Our target is a universal stress protein from Microbacteriaceae. The site is a strand near its C-terminus, together with the neighbouring helices and loops.

Here is the target: MSDRPESEATAPTAEVANGRIVVGVDGSPSSISAMRRAVVLAEALGREVVGVTAWELPQGFGGPLPAGWSPEEDAREISAQASRDAFGDTVPEVYRAVISKGPAAHTLLEASETADLLVVGSRGRGGFARLLLGSVSATLAEHANCSVLIVRD

And here is the starting miniprotein binder: QHHRFIRAGYYLIVADDDLYIKVDPRFAKLLKKVLRRRRGGGDVDIDELRAALQEEFERDDEEIPDDERRRAFRQTFLELLIIVMITRQ

Structure prediction before any mutation:
Amino acid sequence: MSDRPESEATAPTAEVANGRIVVGVDGSPSSISAMRRAVVLAEALGREVVGVTAWELPQGFGGPLPAGWSPEEDAREISAQASRDAFGDTVPEVYRAVISKGPAAHTLLEASETADLLVVGSRGRGGFARLLLGSVSATLAEHANCSVLIVRD
Amino acid sequence: QHHRFIRAGYYLIVADDDLYIKVDPRFAKLLKKVLRRRRGGGDVDIDELRAALQEEFERDDEEIPDDERRRAFRQTFLELLIIVMITRQ
């Protein structure tokens, strides 16, 4: 007997299959704005937010990695700093961070297959100011299988 | 500088120049019609927005399967809600 009084059914969690909102996180100013925007939407729409930070092993380098260096640990720090920048000391309950191995565009395209909305900043960490979209954002806008919200600074 | 990717049929510019949303170009015209009809209204009424979008979808003669049309309606309605929530119009 798992009762849900009808008055509490105004929050119909078990009967609605809502996709999540995915936000691309690289620590850039526009990704911070994207994180904040995603959370506002998620709270209003009754969805969760997954912040995805991607990392790769260096390509073309055959030697051992420098001592004490890990691209995965760098990605975790980028994600953690982005969360502090976006939300301060209190991370919203709807938000969780994911660190994912792989190229950023490919990783986010895969996540978009099961998402209701993909939220990204207009430019990444190395974006040129005169460009409207960075290469990752342009790829996602063209190829994602869900709605894409692009957030500027 | 003018940044109008939406004139290429892939996006709507939202909240002046701060936000862009990618929409399915097959339904972008219907979405714009509903947004224009709701300008200047008082409180946002979700049921009115749904009914207006439904009316535009029924009027549209795009040849697509019924199951795909239902899925497109749900997605377009979500986009409509997002735009309404993030704009001050």
């Amino acid at each position: 007997m798992s009762d849900r009084p009808e008055s509490e059914a105004t929050a119909p969690t078990a009967e609605v299959a809502n996709g999540r909102i995915v936000v691309g996180v690289d620590g850039s100013p526009s990704s911070i704005s994207a994180m904040r925007r995603a959370v506002v939407l998620a709270e209003a729409l009754g969805r969760e937010v997954v912040g995805v930070t991607a990392w790769e092993l260096p390509q073309g380098f055959g030697g051992p990695l420098p001592a004490g260096w890990s691209p995965e640990e760098d990605a975790r720090e980028i994600s953690a700093q982005a969360s502090r920048d976006a939300f301060g000391d209190t991370v919203p309950e709807v938000y969780r961070a994911v660190i994912s191995k792989g190229p950023a565009a490919h990783t986010l395209l895969e996540a978009s297959e099961t998402a209701d909305l993909l939220v990204v900043g207009s430019r990444g960490r190395g974006g040129f100011a005169r460009l409207l979209l960075g290469s990752v954002s342009a790829t996602l806008a063209e190829h994602a299988n869900c709605s894409v919200l692009i957030v500027r600074d | 500088q003018h940044h109008r990717f939406i004139r290429a049929g892939y996006y709507l510019i939202v909240a002046d120049d701060d936000l862009y949303i990618k929409v399915d170009p097959r339904f972008a015209k219907l979405l714009k019609k509903v947004l224009r009809r709701r300008r200047g209204g008082g409180d946002v009424d979700i049921d009115e927005l749904r009914a207006a979008l439904q009316e535009e979808f029924e009027r549209d003669d795009e040849e697509i399967p019924d199951d795909e049309r239902r899925r497109a309606f749900r997605q377009t309605f979500l986009e409509l809600l997002i735009i309404v929530m993030i704009t001050r119009q």

The binder lays its second strand alongside target residues V148 to R152, and rests its fourth helix against target L41, A44, L45 and L117. Every structure and change in binding here is computed; nothing is measured at the bench.

We begin with H3M/D18S/Y20V/M85F. Binder H3 has no steady contact, D18 and Y20 pair with the target's backbone, Y20 also covers target L132, I150 and R152, and M85 meets the target helix. What this does to predicted binding is reduce it sharply. The binder cannot be placed reliably, and no single substitution can be blamed.

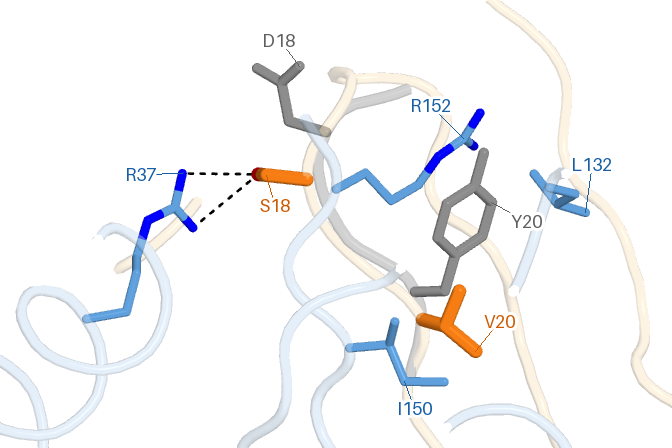
Y20V and D18S near target L132, I150 and R152, with old side chains gray, new ones orange and target residues blue. Throughout, dashed lines are the polar contacts of just the one model drawn; the description keeps to bonds found in a majority of the models.

Next, Q75R replaces a glutamine that hydrogen-bonds to target S147. What happens to modelled binding is that it goes down. With no trustworthy pose to inspect, the cause stays open.

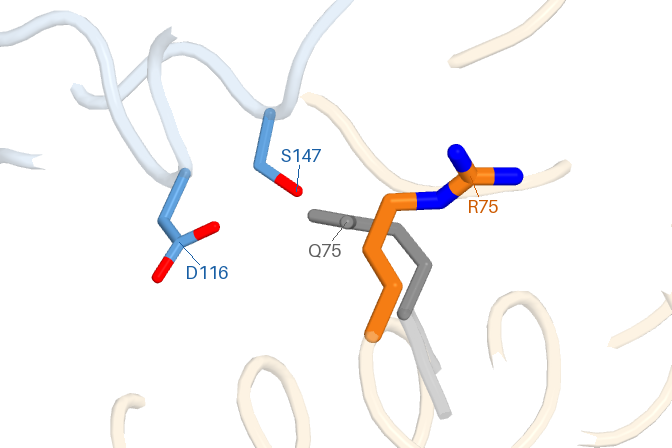
Q75R beside target D116 and S147.

K22R changes a lysine that pairs with target V148 and hydrogen-bonds to the backbone of A141 and A144. The model expects binding to rise, and this becomes the running best. Arginine keeps those bonds and also reaches the backbone of target C146, probably because its broad guanidinium group can serve several carbonyls at the helix end. Nearby contacts rearrange too, with binder Y10 replacing Y11 against target A141.

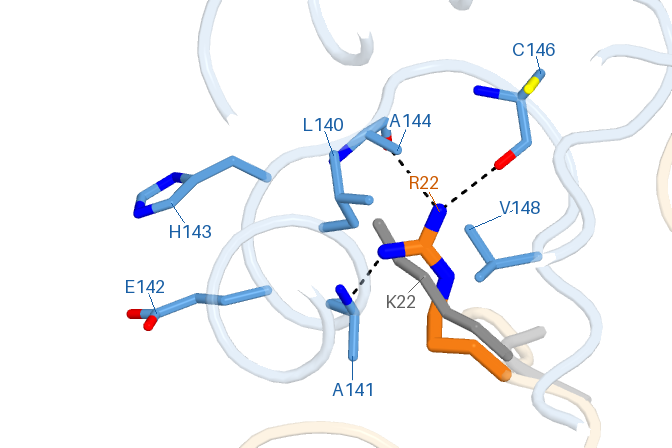
K22R among target A141, A144, C146 and V148.

L81M alters a leucine that now has no steady contact. The variant is predicted to preserve affinity, and we keep the leucine. Methionine only grazes target L45, apparently too little to matter.

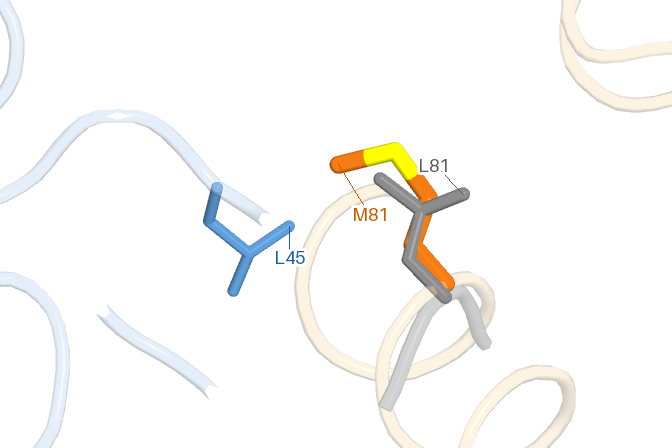
L81M next to target L45.

Y20E replaces the tyrosine that pairs with target I150 and both lies against and hydrogen-bonds to R152. The binder is predicted to bind far less avidly. Glutamate forms a salt bridge with R152, but the pose shifts and the backbone bond to I150 disappears. Charge pairing seems a poor substitute for the ring's broad surface.

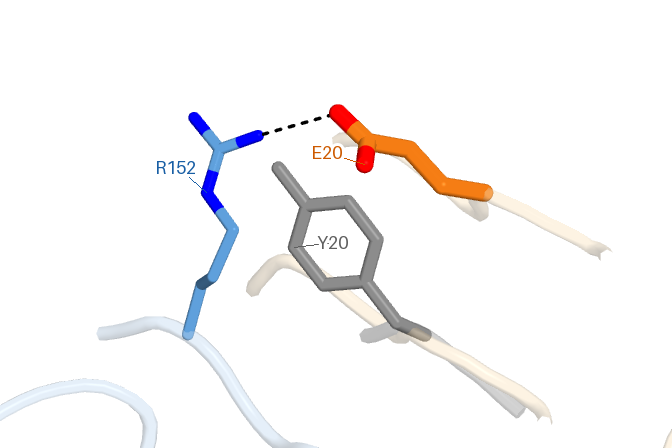
Y20E near target R152, with the old binder laid onto the new pose.

Now take L19A/R22H/L78N/L81M. Binder L19 touches target R37, L149 and V151, R22 holds the helix end, L78 rests on D116, and L81 has no stable partner. In summary, a large predicted setback. No convincing complex emerges. L81M was neutral alone, so suspicion falls on the other substitutions.

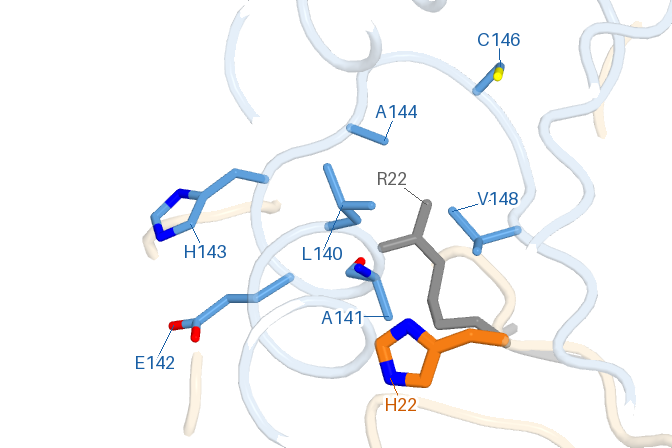
R22H near target A141, A144 and C146.

I21V/R22N shortens both the isoleucine against target L149 and that same arginine. Relative to the running best, this lowers predicted binding. Neither new residue keeps a steady contact, the pose moves, and binder D18 loses its backbone bond to target R152. The shorter side chains plausibly cannot reach their partners.

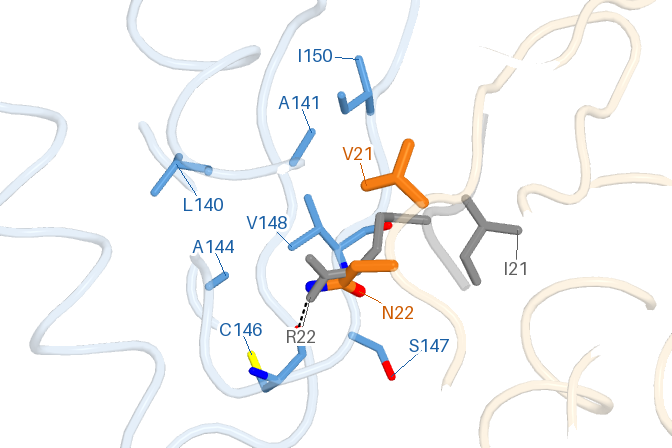
R22N and I21V near target A141, C146, V148 and I150.

I21W/Q75K swaps the isoleucine on target L149 and a glutamine now bonded to the backbone of target N145. Computed binding goes down steeply. The model finds no dependable arrangement; tryptophan may be too bulky, but the lysine could also contribute.

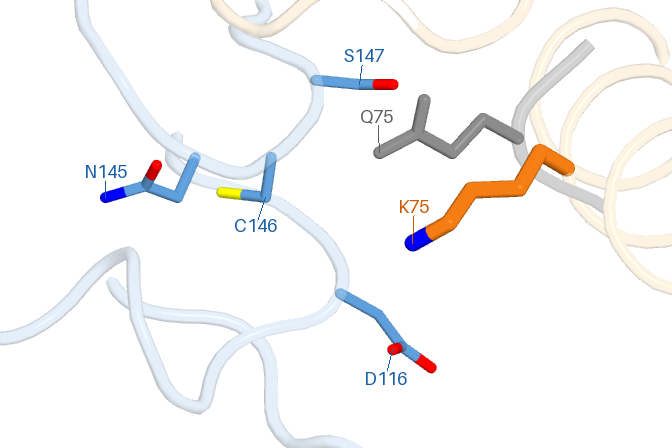
Q75K near target N145, C146 and S147.

With I21L/M85H, we revisit the isoleucine on target L149 and change a methionine touching L45. The model expects binding to rise, and we carry both forward. Leucine keeps the L149 contact, while histidine settles against target L41 and A44. The pose shifts, and binder Y10 leaves target A141 and E142. A better fit against the helix is possible, but we cannot divide the credit.

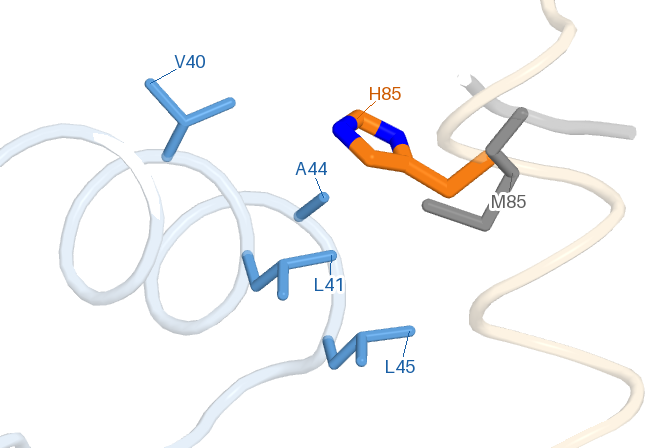
M85H against target L41, A44 and L45.

D18P/L19D alters the aspartate paired with target R152 and the leucine on R37, L149 and V151. The variant is predicted to be strongly affinity-lowering. It has no credible pose. Proline lacks the amide hydrogen used in strand pairing, and aspartate brings charge to a greasy patch, so either could be responsible.

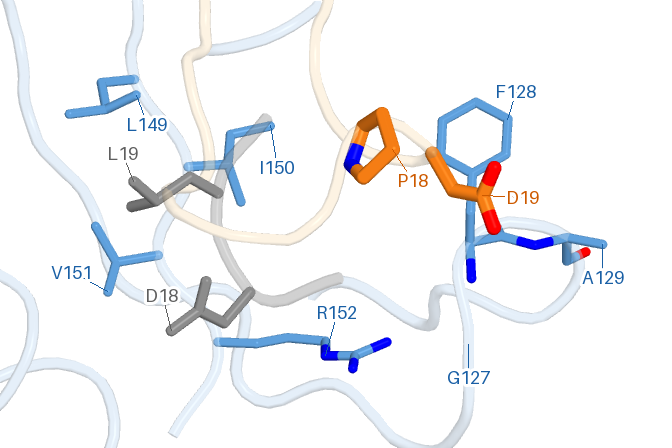
L19D and D18P near target L149, V151 and R152, with the variant laid onto the earlier pose.

Then comes Y11F/D17R/L19Y/Q75R. Binder Y11 has no steady contact, D17 makes a backbone hydrogen bond with target R152, L19 sits as before, and Q75 now touches C146. This binder is predicted to bind more avidly, and it becomes the running best. F11 meets target A141 and I150, and R17 keeps the R152 bond. Y19 retains leucine's contacts and adds a hydrogen bond to target R37, while R75 bonds to S147. Any of these might help. Notice that Q75R alone lost earlier, so either its surroundings matter or its companions outweigh it.

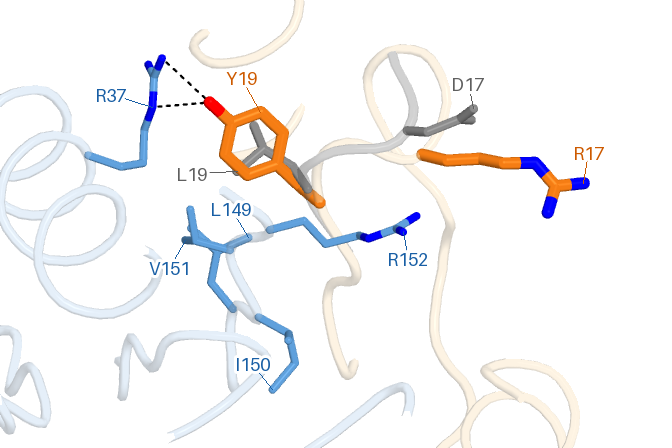
L19Y and D17R near target R37, L149, V151 and R152.

Consider R4S/Y20L/L21R/R74L. Binder R4 brushes target E142, Y20 covers L132, I150 and R152, and L21 touches L149. R74 forms a salt bridge with target D116 and bonds to the backbone of A17, although it lies near the positive R47. The upshot is a large computed setback. The binder's position becomes uncertain. Losing the ring, losing the salt bridge or putting a charge against L149 could each explain it.

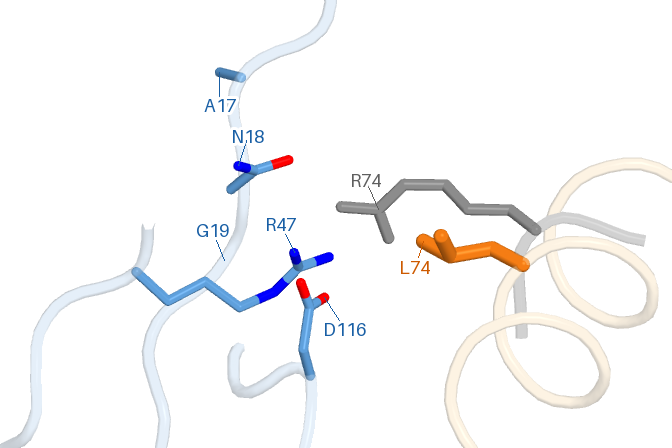
R74L near target A17, R47 and D116, with the variant laid onto the earlier pose.

Y20H/R74E/R75E/E79L changes that tyrosine and arginine again, plus binder R75 and E79, which both hydrogen-bond to target S147. The effect on predicted binding is to cut it severely. No reliable docking results. Glutamates near target D116 may be repelled, and leucine's side chain cannot hydrogen-bond, though nothing is isolated here.

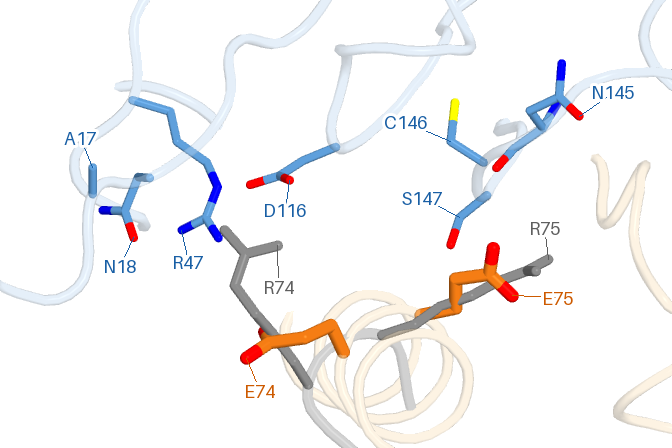
R74E and R75E near target D116 and S147, with the variant laid onto the earlier pose.

I46L/I82T pairs a binder position that makes no steady contact with one that sits against target L41 and L117. Modelled binding drops a long way. L46 still has no partner, and T82 touches target L41 and L149 but loses L117. Binder R74 and R75 also lose hydrogen bonds. A small polar residue probably fills this hydrophobic patch poorly, although I46L might disturb the binder's fold.

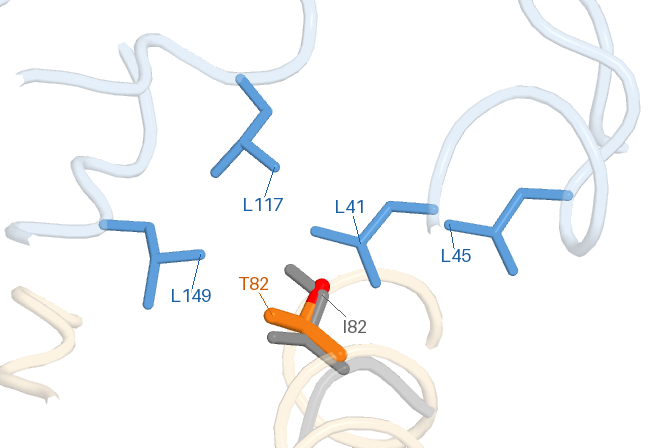
I82T among target L41, L117 and L149.

In Y20E/R37K/A52R/I82V, binder R37 and A52 have no steady contacts, while Y20 and I82 sit as described. The model expects binding to fall sharply. K37 and R52 stay unengaged. E20 keeps its backbone bond and forms a salt bridge with target R152, but gives up the ring's packing, and V82 reaches only L149. Binder F5, F11 and R17 lose contacts too. Reduced hydrophobic coverage is a likely cause.

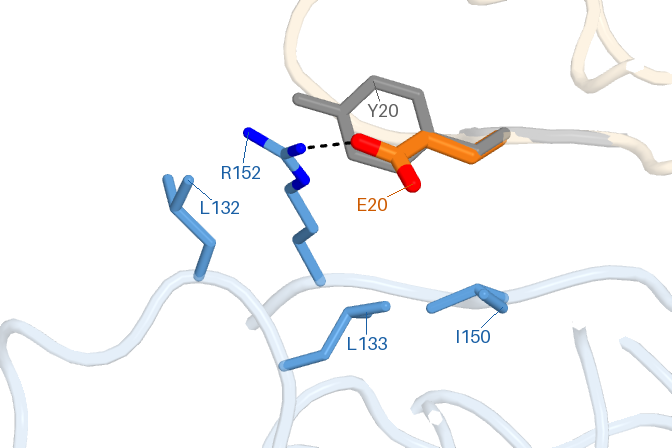
Y20E near target L132, I150 and R152.

The best design overall therefore combines K22R, I21L/M85H and Y11F/D17R/L19Y/Q75R. It has a confidently modelled interface and is predicted to bind far better than the start.

Its sequence is: QHHRFIRAGYFLIVADRDYYLRVDPRFAKLLKKVLRRRRGGGDVDIDELRAALQEEFERDDEEIPDDERRRAFRRTFLELLIIVHITRQ

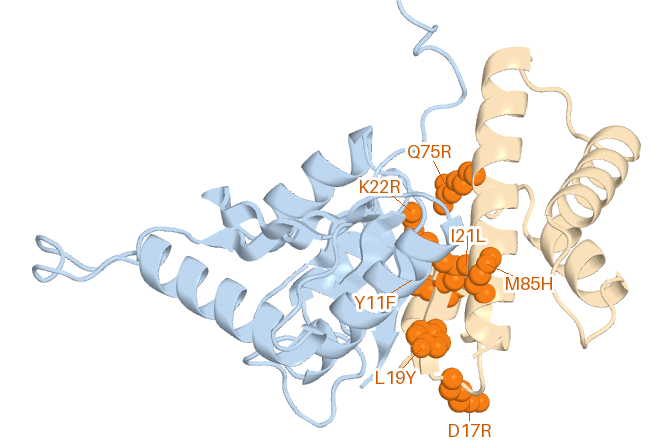
The final complex, with the target pale blue, the binder pale orange and side chains that differ from the start as orange spheres.

So what does this target want? The predictions favor a binder strand, residues 18 to 22, paired with target V148 to R152. Position 22 prefers arginine, which reaches the backbone at the helix end. Position 20 wants tyrosine over target L132, I150 and R152; every variant replacing it fares much worse. With less isolated evidence, the predictions favor tyrosine at 19 toward target R37, and leucine at 21 against L149.

On the binder's helix, they favor isoleucine at 82 against target L41 and L117, and accept histidine at 85. Arginine at 74 complements target D116, and polar side chains at 75 and 79 engage S147. The predictions argue against proline in the pairing strand, charges facing target L149, smaller side chains at 22 or 82, and trading the ring at 20 for a salt bridge.